# Mutating a nanobody against an anti-sigma factor antagonist

The target is an anti-sigma factor antagonist from Flammeovirgaceae, or possibly one domain of it.

Target sequence: MSKVEVIQCDEGEFHVIKINGEVDAASSLEIDEVLEQVSKLFRNILVDCTGLTYISSAGIGVFTSRIDEWEEKGTSLVFFGMASNVETVFRILGLDQLLSIVTTIDEAKDLINGLQENS

Starting nanobody (VHH): QVQLVESGGGSVQAGGSLRLSCAASGTTSGIATLGWFRQAPGKEREGVAALIRRDGSTYYADSVKGRFTVSLDNAKNTVYLQMNSLKPEDTALYYCAALARVRDSGGRRKWEVYWGQGTQVTVSA

The two are predicted to dock like this:
Amino acid sequence: MSKVEVIQCDEGEFHVIKINGEVDAASSLEIDEVLEQVSKLFRNILVDCTGLTYISSAGIGVFTSRIDEWEEKGTSLVFFGMASNVETVFRILGLDQLLSIVTTIDEAKDLINGLQENS
Amino acid sequence: QVQLVESGGGSVQAGGSLRLSCAASGTTSGIATLGWFRQAPGKEREGVAALIRRDGSTYYADSVKGRFTVSLDNAKNTVYLQMNSLKPEDTALYYCAALARVRDSGGRRKWEVYWGQGTQVTVSA
Repeated sequence: MSKVEVIQCDEGEFHVIKINGEVDAASSLEIDEVLEQVSKLFRNILVDCTGLTYISSAGIGVFTSRIDEWEEKGTSLVFFGMASNVETVFRILGLDQLLSIVTTIDEAKDLINGLQENS
Repeated sequence: QVQLVESGGGSVQAGGSLRLSCAASGTTSGIATLGWFRQAPGKEREGVAALIRRDGSTYYADSVKGRFTVSLDNAKNTVYLQMNSLKPEDTALYYCAALARVRDSGGRRKWEVYWGQGTQVTVSA
């Protein structure tokens, strides 16, 4: 059994991926499979981190390896709801410079809508 | 593709200082962030300090602010962690990490995180 659970739903034009539990090198394979599928199907993706309790540096790779793909395809992907321990890992690695990380789902939606208005 | 080698660890009494070095080699032109993590026995790895290469901006964990300073020598591709006023709770294995944009075997650019093997810091009371 995996220590991670991924739940998907749509909210209007946004596809929401909720990650519950712990993401390490082994459990990240489930995240990678989901990201592969949703990156093909959706342009506006919200990653709900409110249930994410831990992410290893090795587990972060499934996100970093796809940054250039998302940029090339015009995919907007925004993380929200990170606990301070998780957010600190992203910040120390400098990933807040490459990934969109906000606090609430409404802020995430506003960020994507603002990008569409400014293009 | 990017190799990181830490040095400068050792044993010191509380209140003392150590300077860690992390030499980056390989395809270093793609490195955007250089940082330090640490892991104490029985604890999860935690972030300590980072330096953004493009503008030199830095970030520090609250537990080390005012005591630790991260710096970069671009000519040597070496990041340093100056650790002052050391406390027993700073005892840990210290890892260097780099966020870099590199090419995979198919020639496609991607972002990767690279890790050193770590250098031990031990602070005795």

Numbering runs sequentially along each chain, without an antibody scheme. All structures and binding effects here are computed predictions and may be mistaken.

The site centers on the target's helical residues Ile92, Leu93 and Leu95 and its loop residue Gly94. The nanobody covers this largely hydrophobic patch with all three CDRs and framework residues Phe37 and Trp115, while its Arg101 forms a salt bridge with target Asp68. Each mutant alters the nanobody and is compared with the parent sequence, the best design so far.

## 1. Ala97Ser and Leu99Arg

In CDR3, Ala97 grazes target Leu93, and Leu99 rests against target Leu95. Replacing them with serine and arginine is predicted to destabilize the complex severely, so the parent sequence stays. No reliable pose emerges. Burying a charge among leucines is a likely cause, although serine may contribute.

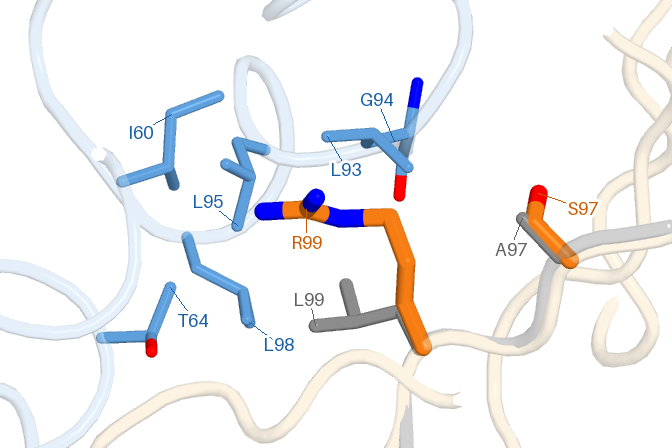
Leu99Arg and Ala97Ser overlaid on the parent's pose near target Leu93, Leu95 and Leu98, with old side chains gray, new ones orange and target residues blue. Only one of the repeated predictions is pictured each time, with dashes for its possible hydrogen bonds; the text goes by what most predictions agree on, which may be fewer bonds.

## 2. Thr33Asn

Thr33 in CDR1 lies against target Leu93 and Gly94. With asparagine here, the mutant outperforms in silico and becomes the parent sequence. Asn33 keeps both contacts and adds hydrogen bonds to the backbone of target Ile92 and Leu93. Its amide probably suits the exposed backbone at the end of this helix.

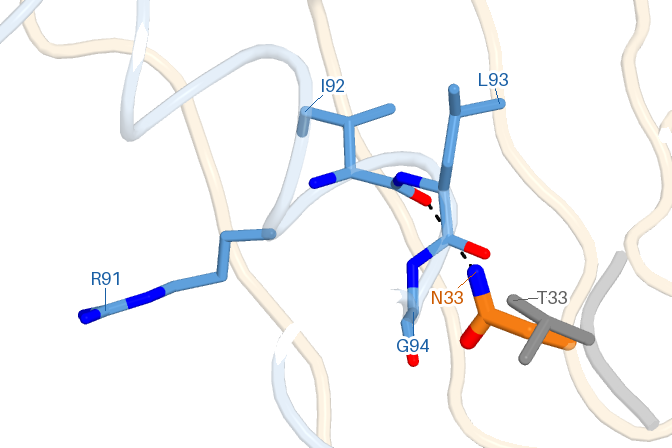
Thr33Asn beside target Ile92, Leu93 and Gly94.

## 3. Ile52Ser and Arg109His

Ile52 in CDR2 only brushes target Gln97, as Arg109 in CDR3 does target Asp68. Together, serine and histidine are expected to enhance affinity, and both are carried forward.

Ser52 and Asn33 now hydrogen-bond to target Gln97, while His109 remains peripheral. Framework Glu44 gains a hydrogen bond to target Tyr54, and Arg45 loses one to target Ser57. Polar partners for the glutamine plausibly explain the gain, but neither mutation is tested alone.

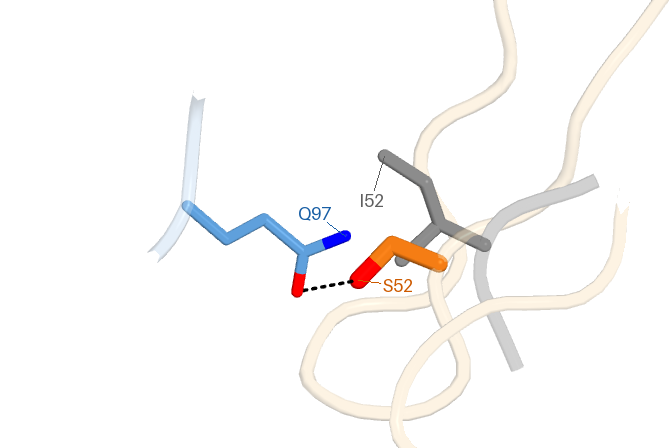
Ile52Ser beside target Gln97.

## 4. Tyr59Phe and Val113Ser

Tyr59 in CDR2 contacts target Arg91 and Ile92, and Val113 in CDR3 contacts target Leu93. With phenylalanine and serine, predicted binding is essentially unchanged, and neither is kept. Phe59 retains only Ile92, and Ser113 still meets Leu93. Asn33 loses two hydrogen bonds, perhaps offset by new ones from the nanobody's Arg45 and Trp111.

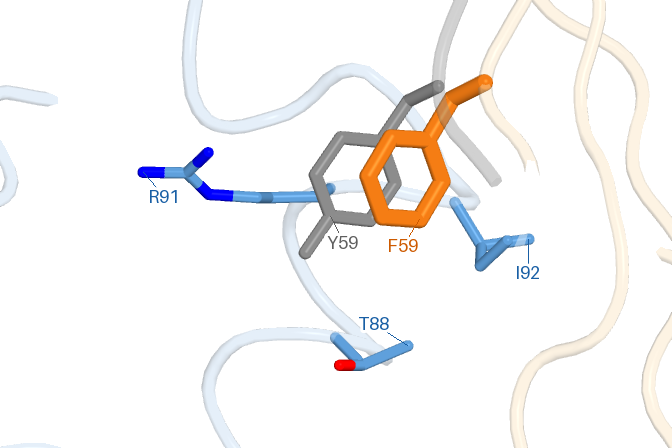
Tyr59Phe near target Thr88, Arg91 and Ile92.

## 5. Tyr59Val

Valine replaces the ring that lies against target Arg91 and Ile92. The mutation is predicted to be tolerated, without advantage, so Tyr59 stays. Val59 reaches only Ile92, suggesting that the Arg91 contact is dispensable.

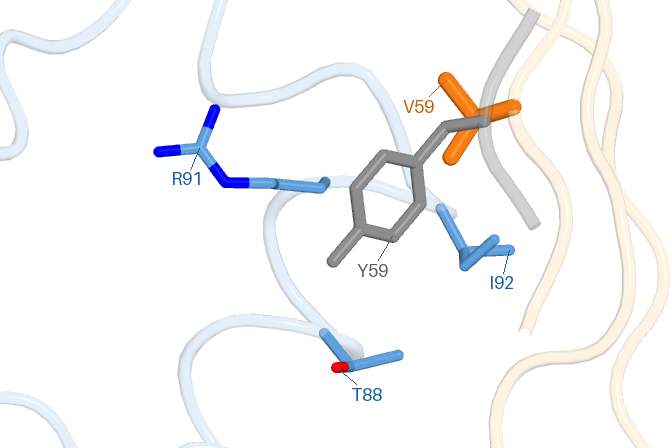
Tyr59Val near target Thr88, Arg91 and Ile92.

## 6. Leu99Tyr and His109Asn

Leu99 now nestles among target Gly94, Leu95 and Leu98, while His109 skims target Asp68. Introducing tyrosine and asparagine is predicted to be highly damaging, and the mutant is discarded. It has no dependable pose. Crowding by the tyrosine ring seems likelier than an effect at peripheral position 109, though the two are not separated.

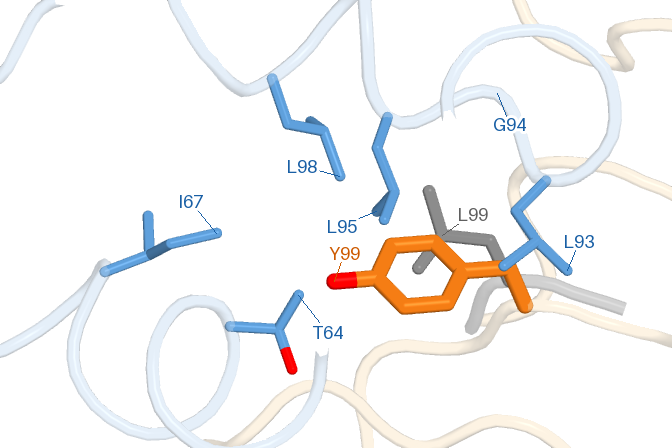
Leu99Tyr among target Gly94, Leu95 and Leu98.

## 7. Tyr59Phe

This mutation removes just the hydroxyl from the ring beside target Arg91 and Ile92. Predicted binding is about the same, and the parent sequence stands. Phe59 keeps both contacts and also reaches target Thr88, so the hydroxyl appears to contribute little.

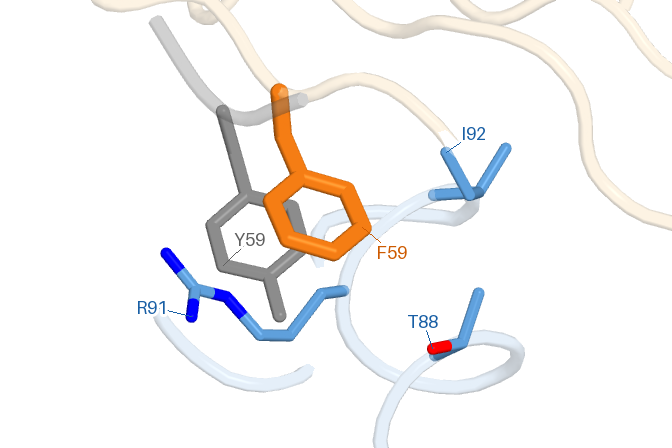
Tyr59Phe alongside target Thr88, Arg91 and Ile92.

## 8. Gly35Trp

Gly35 in CDR1 makes marginal contact with target Ile92. Tryptophan here is expected to reduce affinity sharply and is rejected. The model finds no convincing pose, probably because the indole has no room where glycine lets the target approach.

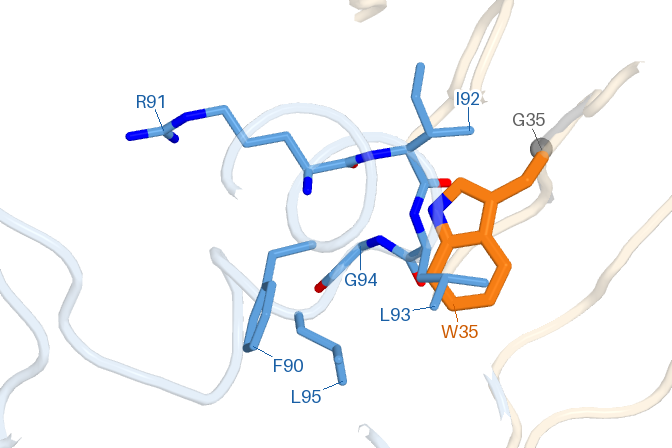
Gly35Trp overlaid on the parent's pose near target Ile92 and Leu93.

## 9. Ala32Met and Tyr59Phe

Ala32 in CDR1 scarcely reaches target Gln97, while Tyr59 leans on target Arg91 and Ile92. Methionine and phenylalanine leave predicted binding roughly unchanged and are not retained. Phe59 preserves the ring's contacts, and Met32 extends to target Gln97 and Leu98. The cost of ordering a flexible methionine may cancel its added contact.

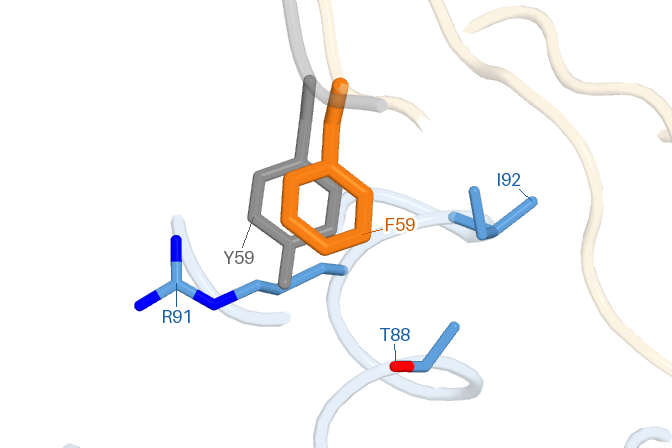
Tyr59Phe, one of the two mutations, near target Thr88, Arg91 and Ile92.

## 10. Leu99Ile

An isomer replaces the leucine touching target Gly94, Leu95 and Leu98. The mutant underperforms in silico, so Leu99 stays. Ile99 meets both leucines but loses Gly94, and the bond between Asn33 and target Gln97 disappears. Branching nearer the backbone apparently fits less well, despite similar size and hydrophobicity.

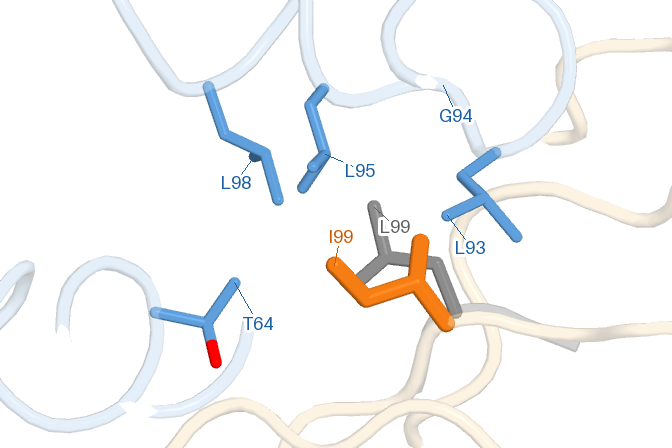
Leu99Ile near target Gly94, Leu95 and Leu98.

## 11. Asn33Pro

Asn33 hydrogen-bonds to target Gln97 and the backbone of Ile92 and Leu93. Proline is predicted to destabilize the complex greatly and is not kept. Pro33 makes no stable target contact, and Ser52 also loses its bond to Gln97. Proline cannot donate hydrogen bonds and may distort the loop as well.

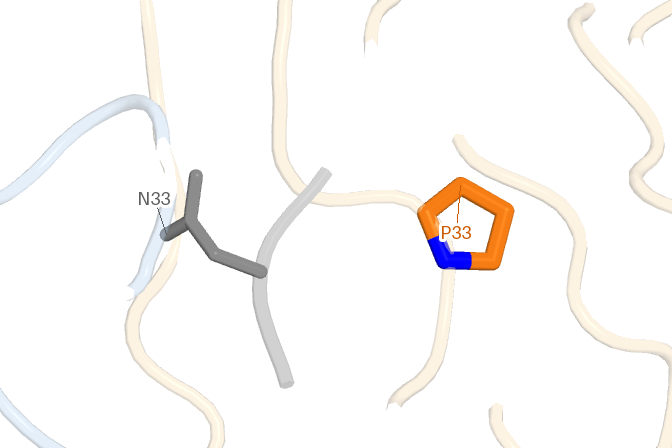
Asn33Pro with the parent nanobody overlaid on the new pose, where no target residue is near enough to draw.

## 12. Asn33Thr and Ser52Ile

Both partners of target Gln97 revert to their starting residues, including the asparagine that bonds to the target backbone. Predicted binding is much reduced, and the parent sequence is retained.

Thr33 keeps a backbone bond to target Leu93 but not Ile92, and Ile52 merely grazes target Gly94. Neither bonds to Gln97. Since His109 is still present, the two polar residues together appear to account for much of the earlier gain.

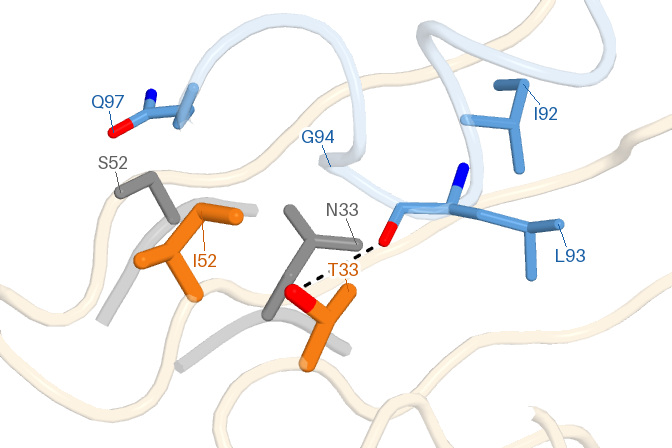
Asn33Thr and Ser52Ile near target Ile92, Leu93, Gly94 and Gln97.

## 13. Asn33Thr and Trp111Tyr

Threonine replaces Asn33 at the target's helix end, and tyrosine replaces Trp111 of CDR3, which covers target Ile67 and Leu98. The pair performs far worse in silico and is dropped.

Thr33 lacks the bonds to target Ile92 and Gln97. Tyr111 keeps Leu98 but trades Ile67 for target Thr64, with a backbone hydrogen bond, while the nanobody's Leu99 and Trp115 lose contacts. Either mutation could be responsible.

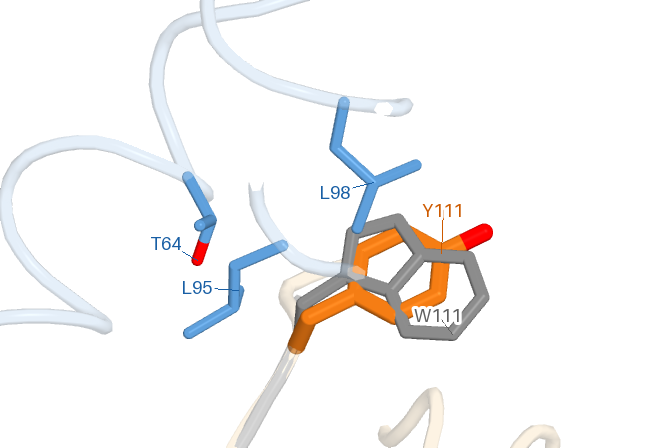
Trp111Tyr near target Thr64, Leu95 and Leu98, with the parent nanobody overlaid on the new pose.

## 14. Ala32Ile

Isoleucine replaces the alanine at the fringe of target Gln97. This is predicted to be advantageous, and the mutant becomes the parent sequence. Ile32 fits against target Gln97 and Leu98, and Tyr59 gains contact with target Thr88. Methionine reached the same residues without benefit, so isoleucine's stiffer, branched shape may be what matters.

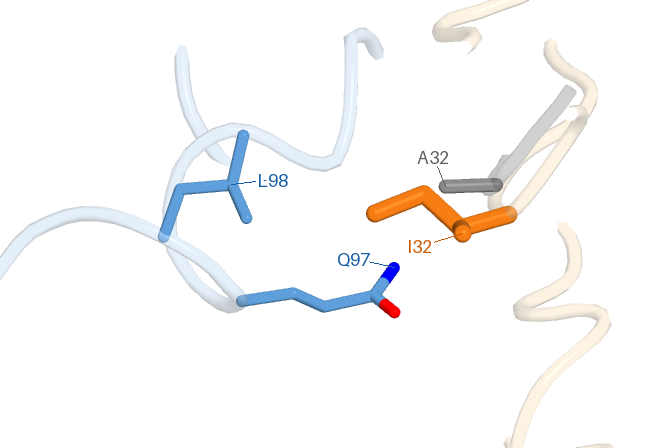
Ala32Ile beside target Gln97 and Leu98.

## 15. Leu99Tyr and Arg108Gln

Leu99 sits against target Gly94, Leu95 and Leu98, whereas Arg108 in CDR3 has no lasting target contact. Tyrosine and glutamine are expected to reduce affinity drastically, and neither is adopted. Again no trustworthy pose forms. Tyr99 is shared with mutant 6, strengthening the inference that the ring does not fit.

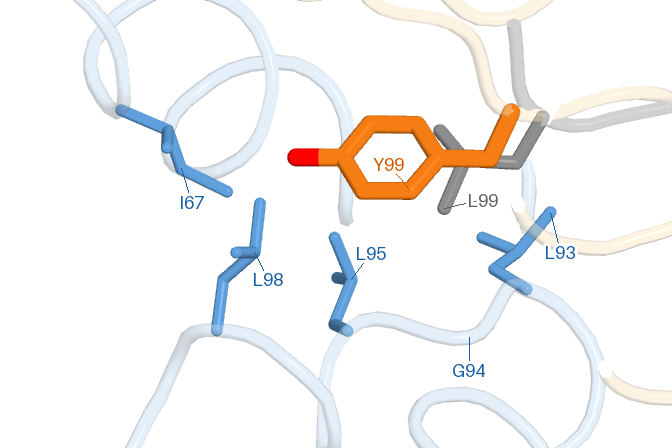
Leu99Tyr near target Gly94, Leu95 and Leu98.

## 16. Ile32Leu and Asn33Thr

Ile32 contacts target Gln97 and Leu98, and Asn33 bonds to Gln97 and the target backbone. With leucine and threonine, the mutant underperforms badly in silico, leaving the parent sequence in place.

Leu32 keeps both contacts. Thr33 still bonds to Gln97 but loses the backbone bonds to target Ile92 and Leu93. That loss is the likelier cause, since every reversion to threonine accompanies a large predicted decline, though leucine's effect is not isolated.

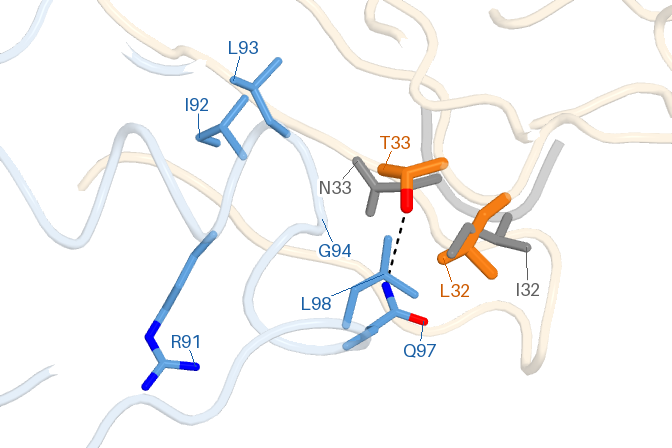
Ile32Leu and Asn33Thr near target Ile92, Leu93, Gln97 and Leu98.

## The resulting design

The best design is mutant 14, carrying Ala32Ile, Thr33Asn, Ile52Ser and Arg109His. It far outperforms the starting nanobody in silico, and its interface is modelled with confidence.

Final sequence: QVQLVESGGGSVQAGGSLRLSCAASGTTSGIINLGWFRQAPGKEREGVAALSRRDGSTYYADSVKGRFTVSLDNAKNTVYLQMNSLKPEDTALYYCAALARVRDSGGRHKWEVYWGQGTQVTVSA

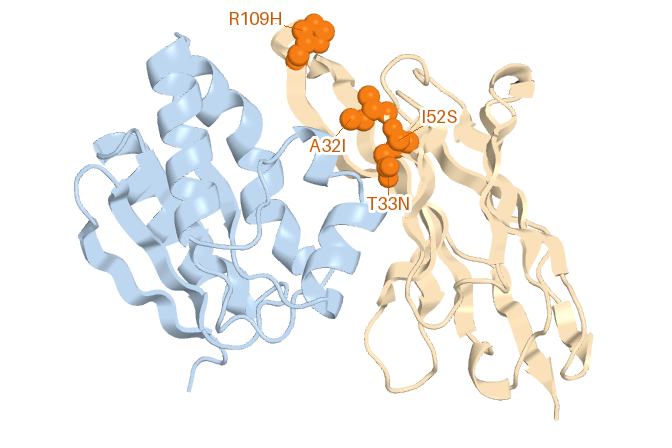
The final complex, with the target pale blue, the nanobody pale orange and side chains that differ from the start as orange spheres.

## What this target wants

The predictions favor a close hydrophobic fit bordered by well-placed hydrogen bonds. On the nanobody, position 33 prefers asparagine, which engages the backbone of target Ile92 and Leu93. A small polar residue at 52 appears to help it hold target Gln97. Position 99 favors leucine against target Gly94, Leu95 and Leu98, and position 32 favors isoleucine against target Gln97 and Leu98.

The nanobody's Phe37, Ala50, Trp111 and Trp115 complete the hydrophobic surface, and Arg101 pairs with target Asp68, although none is varied alone. Position 59 accepts tyrosine, phenylalanine or valine.

The models argue against bulk at 35, proline or threonine at 33, and isoleucine at 99, where arginine and tyrosine are probably more damaging still.